Designing an antibody against ribosomal protein eS24

The target is eS24, a protein of the small ribosomal subunit, from the archaeal class Methanomicrobia.

Its sequence, which may cover just one domain: MEIEITEERENRLLGRKEVFFRLCHQEEREKNSPSRPQARDALIKKLRCDPNLLVIDRMRTEFGKRETVGYAKIYESEDRLREIEREHIIKRNFGQGGEEEKGE

The binder is an antibody Fv, and it starts as: VH: QVQLVQSGAEVKKPGASVKVSCKASGYTFTFYYMHWVRQAPGQGLEWMGRIFPGSGAAKYAPRLQDRVTMTRDTSTSTVYMELSSLRSEDTAVYYCARASFYLTNSLEYWGQGTTVTVSS VL: DVVMTQSPLSLPVTLGQPASISCKSSQSFGVSYAWLFINWFQQRPGQSPRRLIYEASERDSGVPDRFSGSGSGTDFTLKISRVEAEDVGVYYCMQGGQFPPTFGQGTRLEIK

Binder residues carry H: for the heavy chain or L: for the light chain, and target residues have no prefix. Numbering runs sequentially along each chain and follows no antibody scheme.

The site has two sides. The light chain covers the helices and loop from Asp41 to Pro51, including the basic Lys45 and Arg48. The heavy chain faces the acidic stretch from Glu76 to Asp79, with Glu10 and Arg12 nearby, and its CDR-H3 loop reaches across to Cys49 and Asp50.

All structures and binding effects here are computed predictions, with no measurement behind them. Each candidate adds one mutation to the parent, the best design so far, and is compared with it.

1. Does H:p.Tyr102Asp cost us anything in binding? Yes, a large loss is predicted. In the parent, this CDR-H3 tyrosine rests against Lys17, Cys49 and Ile74, while its backbone hydrogen-bonds to that of Asp50. The aspartate candidate cannot be placed reliably, but a short, charged side chain is probably a poor substitute for a broad ring.

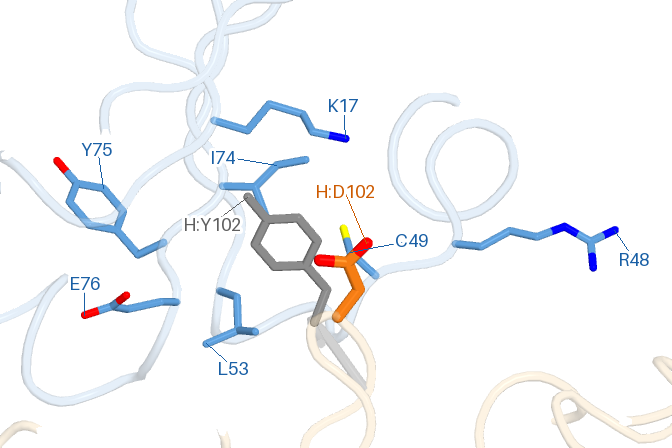
H:p.Tyr102Asp laid onto the parent's pose, with the old side chain gray, the new one orange, and target residues including Lys17, Cys49 and Ile74 blue. Each close-up shows one of several predicted models, with close polar atoms joined by dashes; some don't hold up in repeat predictions, and the text doesn't count them.

2. Does H:p.Tyr102Phe strengthen or weaken the complex? It is predicted to weaken it. Phenylalanine keeps the ring that meets Lys17, Cys49 and Ile74 and drops only the hydroxyl, yet its binding pose is uncertain. The setback is smaller than with aspartate, suggesting that ring and hydroxyl both contribute. H:Tyr102 stays.

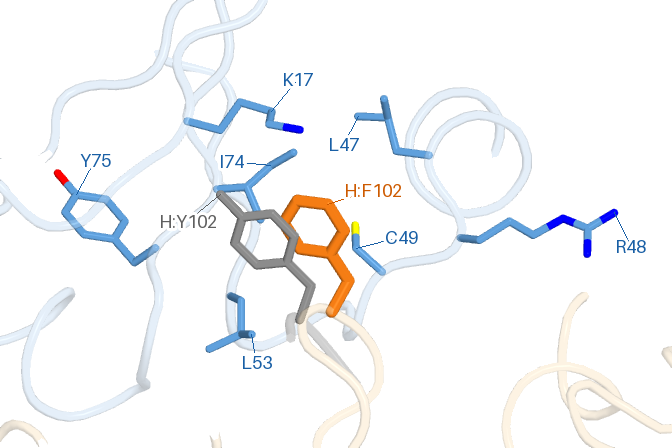
H:p.Tyr102Phe beside Lys17, Cys49, Ile74 and Tyr75.

3. How does H:p.Leu103Met affect binding? Favourably: modelled binding improves. The CDR-H3 leucine touches Cys49, whereas methionine reaches both Cys49 and Asp50, although neighbouring H:Tyr102 gives up its own contact with Cys49. The longer, more flexible side chain may follow this target loop better. This candidate becomes the parent.

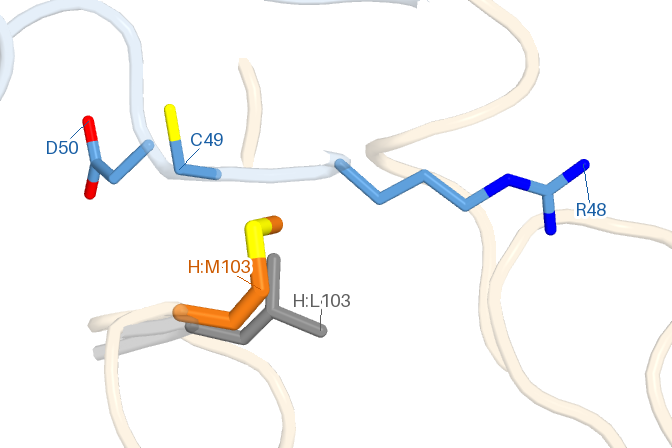
H:p.Leu103Met with Arg48, Cys49 and Asp50.

4. Is H:p.Phe31Arg worth making? Probably, yes: a large gain in binding is predicted. The parent's CDR-H1 phenylalanine only grazes Arg12 and Glu76. Arginine forms salt bridges with Glu10 and Glu76 and lies against the latter, as H:Phe101 now does too. Pairing with these acids seems to outweigh the nearby positive charge of Arg12. The mutation is carried forward alongside H:Met103.

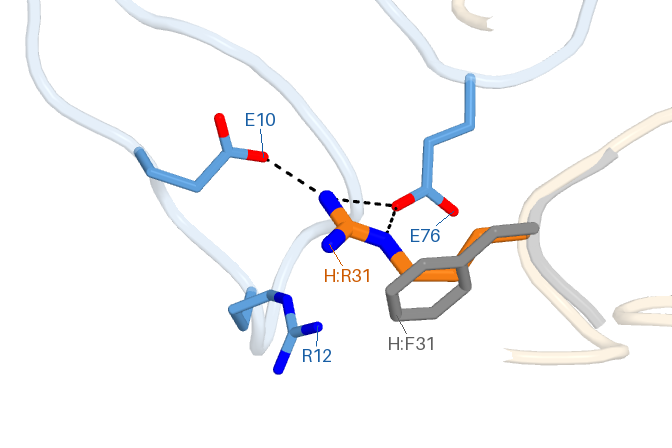
H:p.Phe31Arg with Glu10, Arg12 and Glu76.

5. Is there a price for H:p.Phe52Lys? Yes, computed binding falls steeply. The CDR-H2 phenylalanine lies against Glu76 and Ser77, and the lysine candidate has no dependable pose. A positive charge might look suited to this acidic stretch, but the position appears to need the ring's flat packing surface more.

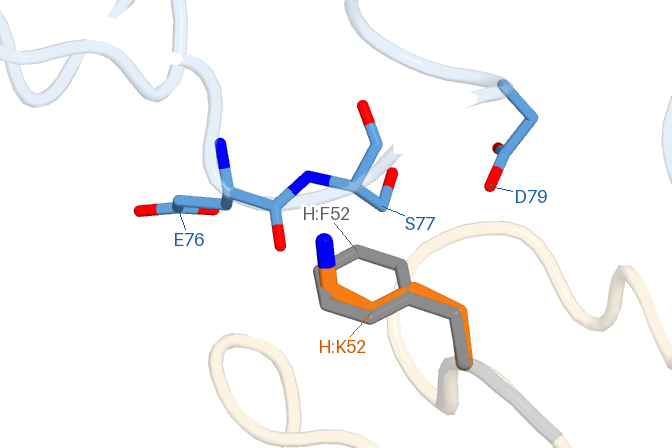
H:p.Phe52Lys laid onto the parent's pose, near Glu76, Ser77 and Asp79.

6. Does L:p.Tyr33Glu tighten or loosen the complex? It loosens it greatly in the prediction. This CDR-L1 tyrosine nestles among Asp41, Ile44, Lys45 and Pro51. Where the glutamate candidate would sit is unclear, but it plausibly loses that packing while bringing a negative charge close to Asp41.

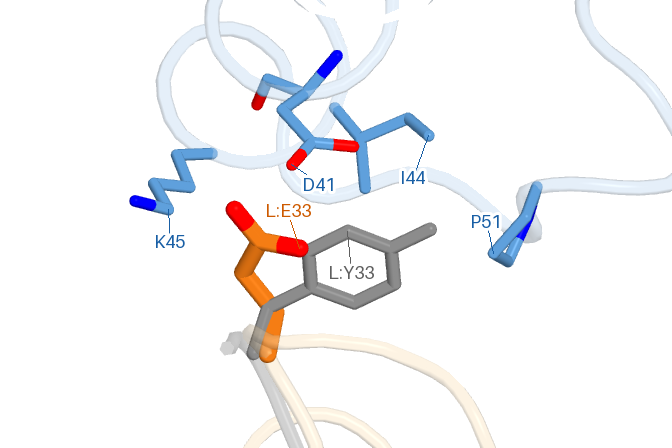
L:p.Tyr33Glu laid onto the parent's pose, among Asp41, Ile44, Lys45 and Pro51.

7. What is the effect of H:p.Arg31Met? Very unfavourable: predicted binding suffers badly. Methionine is long and flexible like arginine but uncharged, and the salt bridges to Glu10 and Glu76 give way to a faint touch on Glu76. H:Tyr102 also loses its hydrogen bond to the Lys17 backbone and its packing against Tyr75 and Glu76. Length alone seems insufficient.

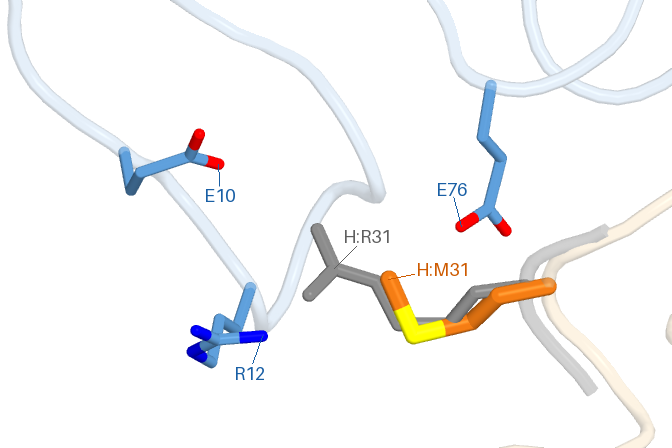
H:p.Arg31Met beside Glu10, Arg12 and Glu76.

8. Would H:p.Tyr33Leu pay off? Probably not; binding is predicted to fall sharply. This tyrosine, in CDR-H1, leans on Ser77 and hydrogen-bonds to the backbone of Glu78. Leucine has neither the ring nor a polar tip, which may explain the loss, though the candidate gives no trustworthy pose to inspect.

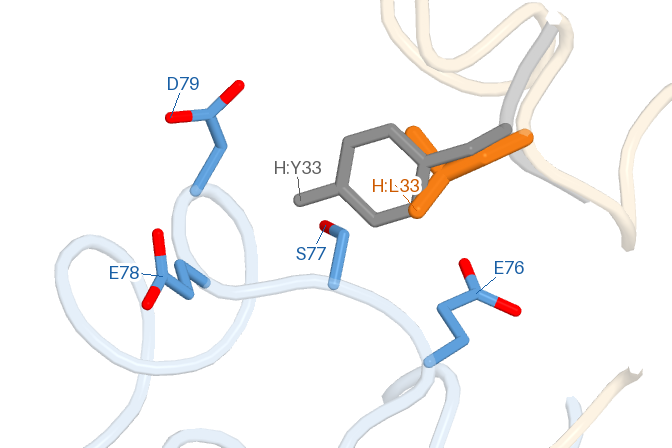
H:p.Tyr33Leu with the target stretch from Glu76 to Asp79.

9. Does H:p.Arg31Trp cost any binding? Yes, the modelled loss is large. Tryptophan settles against Arg12 but cannot replace the salt bridges to Glu10 and Glu76. H:Tyr102 rearranges too, exchanging its hydrogen bond to the Lys17 backbone for one to the side chain, and its Tyr75 and Glu76 contacts for Cys49. The new contacts apparently fall well short of compensating.

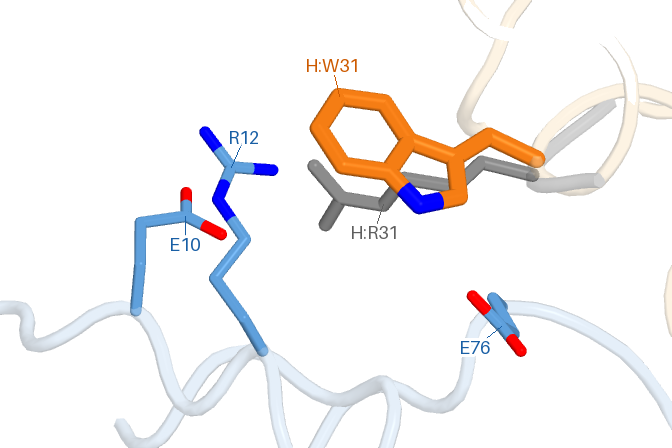
H:p.Arg31Trp near Glu10, Arg12 and Glu76.

10. Does H:p.Ala58Ile strengthen or weaken the complex? Neither, by the prediction. This CDR-H2 position makes no lasting contact with the target as alanine or as isoleucine, so the added bulk presumably has nothing to grip. The parent keeps its alanine.

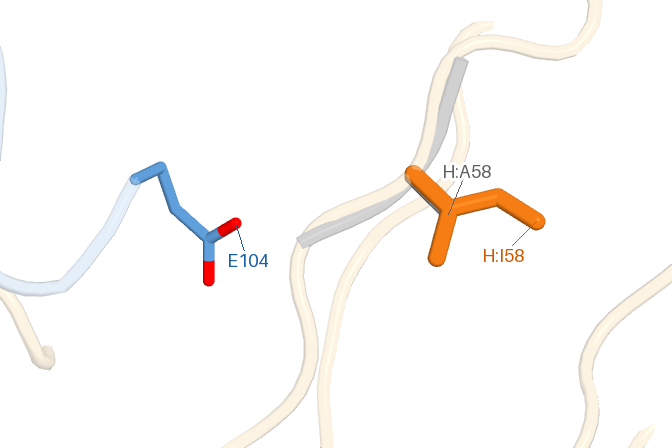
H:p.Ala58Ile shown with Glu104.

11. How does binding respond to H:p.Arg31Asn? Unfavourably, with a large computed drop. Asparagine merely brushes Glu76, the salt bridges disappear, and H:Phe101 loses its packing against Glu76. A short, neutral amide seems unable to stand in for arginine, polar though it is.

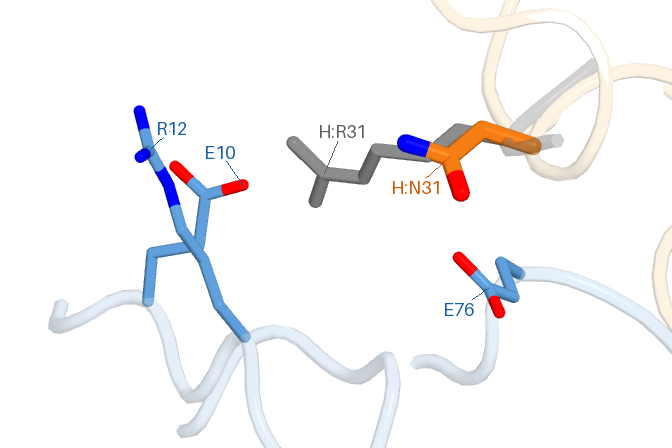
H:p.Arg31Asn with Glu10, Arg12 and Glu76.

12. Is H:p.Ala58Arg worth it? Not for binding, where essentially no change is expected. Like alanine, arginine finds no stable partner on the target from here, and it is not kept. Added positive charge appears to help only where it can engage an acid.

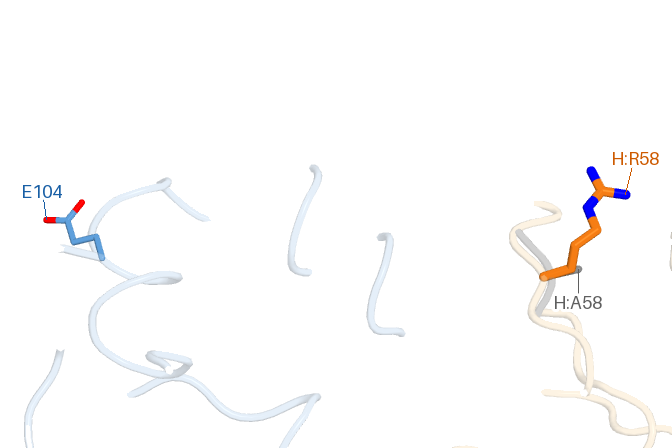
H:p.Ala58Arg shown with Glu104.

13. Do we give anything up with H:p.Arg31Gly? Yes, predicted binding declines. Removing the side chain removes the salt bridges and leaves only a glancing contact with Glu76, while H:Phe101 stops packing against that residue. The contacts do not explain why glycine costs less than methionine or asparagine.

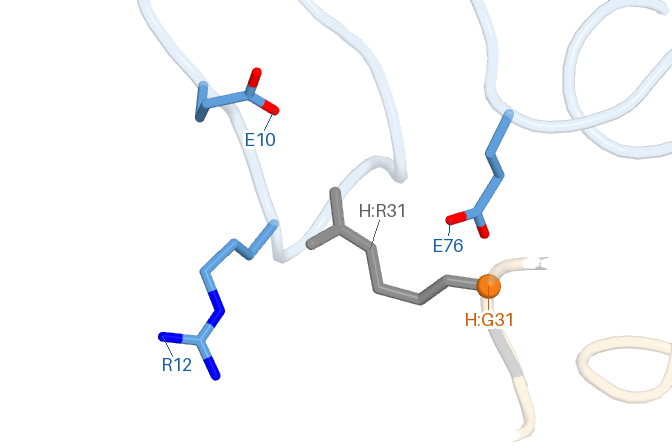
H:p.Arg31Gly beside Glu10, Arg12 and Glu76.

14. Is the complex stronger or weaker with L:p.Tyr33Gly? Much weaker, as modelled. The tyrosine's spread across Asp41, Ile44, Lys45 and Pro51 shrinks to a light touch on Asp41. Hydrogen bonds from L:Ser32 to Lys45 and from H:Tyr102 to the Lys17 backbone vanish, as does the packing of H:Phe101 against Glu76, although L:Glu58 gains packing against Arg48. Together with the glutamate result, this suggests that the ring anchors the light chain's side of the site.

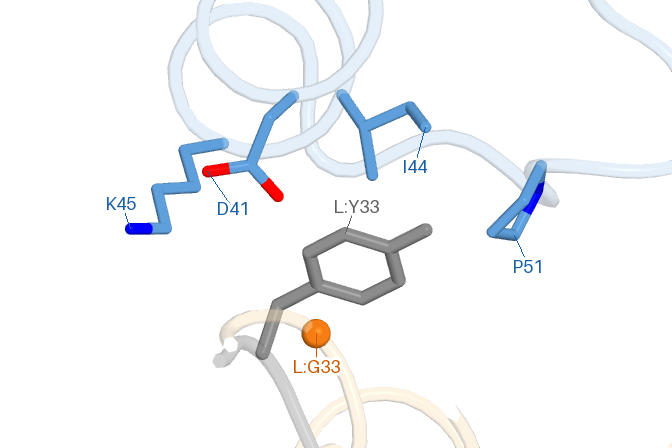
L:p.Tyr33Gly among Asp41, Ile44, Lys45 and Pro51.

15. What does H:p.Arg31Tyr do to binding? The effect is unfavourable: binding is expected to suffer. Tyrosine lies against Arg12 and hydrogen-bonds to it, but the salt bridges are lost, along with the contact between H:Phe101 and Glu76. The hydrogen bond may soften the loss relative to tryptophan, though glycine fares similarly without one. H:Arg31 stays.

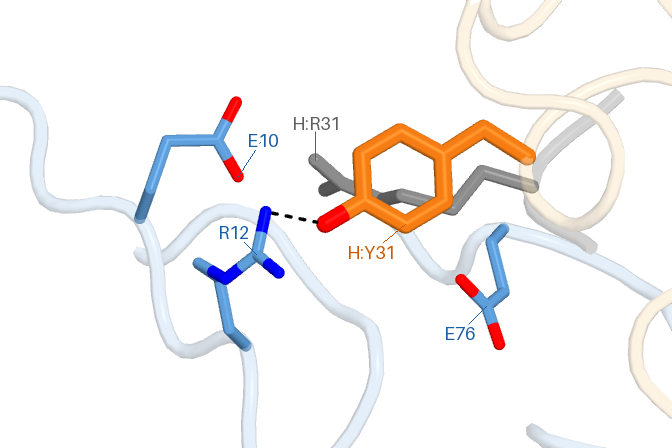
H:p.Arg31Tyr near Glu10, Arg12 and Glu76.

16. Is H:p.Phe101Leu worthwhile? Probably, yes: a gain in binding is predicted. The CDR-H3 phenylalanine presses against Glu76, whereas leucine hardly reaches it, and H:Tyr102 loses its hydrogen bond to the Lys17 backbone. These losses do not explain the gain. Perhaps a smaller side chain eases crowding around Glu76. The mutation is kept.

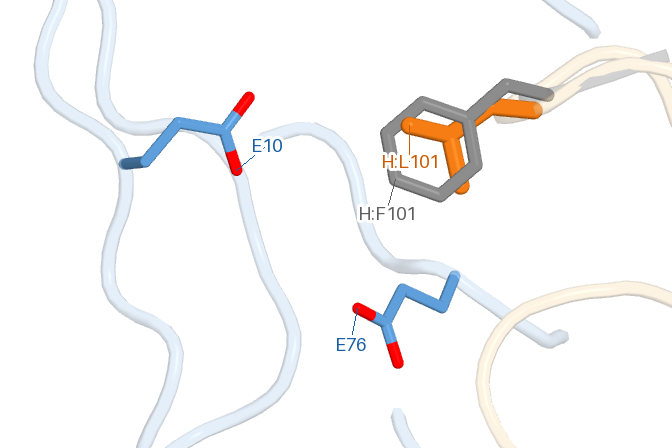
H:p.Phe101Leu with Glu10 and Glu76.

The best design overall carries H:p.Phe31Arg + H:p.Phe101Leu + H:p.Leu103Met. It is predicted to bind far better than the start, and its interface is modelled with confidence.

Its sequence: VH: QVQLVQSGAEVKKPGASVKVSCKASGYTFTRYYMHWVRQAPGQGLEWMGRIFPGSGAAKYAPRLQDRVTMTRDTSTSTVYMELSSLRSEDTAVYYCARASLYMTNSLEYWGQGTTVTVSS VL: DVVMTQSPLSLPVTLGQPASISCKSSQSFGVSYAWLFINWFQQRPGQSPRRLIYEASERDSGVPDRFSGSGSGTDFTLKISRVEAEDVGVYYCMQGGQFPPTFGQGTRLEIK

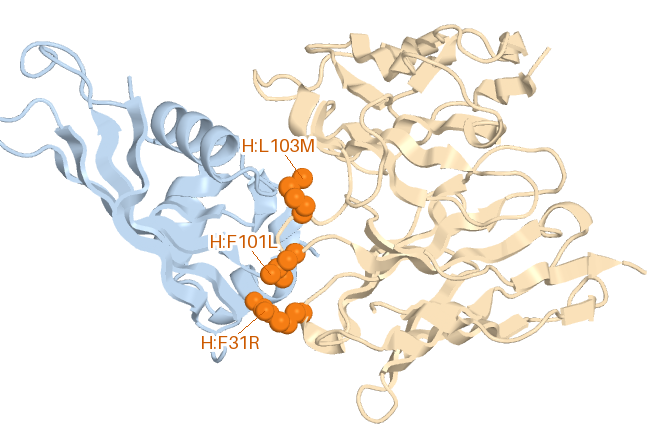
The whole final complex, with the target pale blue, the binder pale orange, and the side chains that differ from the start as orange spheres.

So what does eS24 want from a binder? The predictions favour a long, positively charged side chain at heavy position 31, where arginine bridges Glu10 and Glu76 and outperforms every neutral residue tried. They also favour aromatic anchors across the site: H:Tyr33 and H:Phe52 around Ser77, L:Tyr33 against Ile44, Lys45 and Pro51, and H:Tyr102 between Lys17 and the stretch from Ile74 to Glu76. In the final model H:Tyr102 also hydrogen-bonds to Glu10, consistent with a role for its hydroxyl. On either side of it, leucine is preferred to phenylalanine at 101, and methionine to leucine at 103.

Other contacts appear in both the starting and final models but go untested. L:Glu55 and L:Glu58 form salt bridges with Arg48, which L:Trp35 and L:Leu36 also touch. Hydrogen bonds join H:Thr104 to Asp50, H:Ser55 to Asp79, and L:Ser32 to Lys45.

The predictions argue against trading the aromatic anchors for charged or smaller residues, removing the hydroxyl of H:Tyr102, or neutralising H:Arg31. Bulk or charge at heavy position 58 brings no expected benefit. What they favour is keeping the anchoring rings and adding positive charge where it can reach the target's acids without displacing one of them.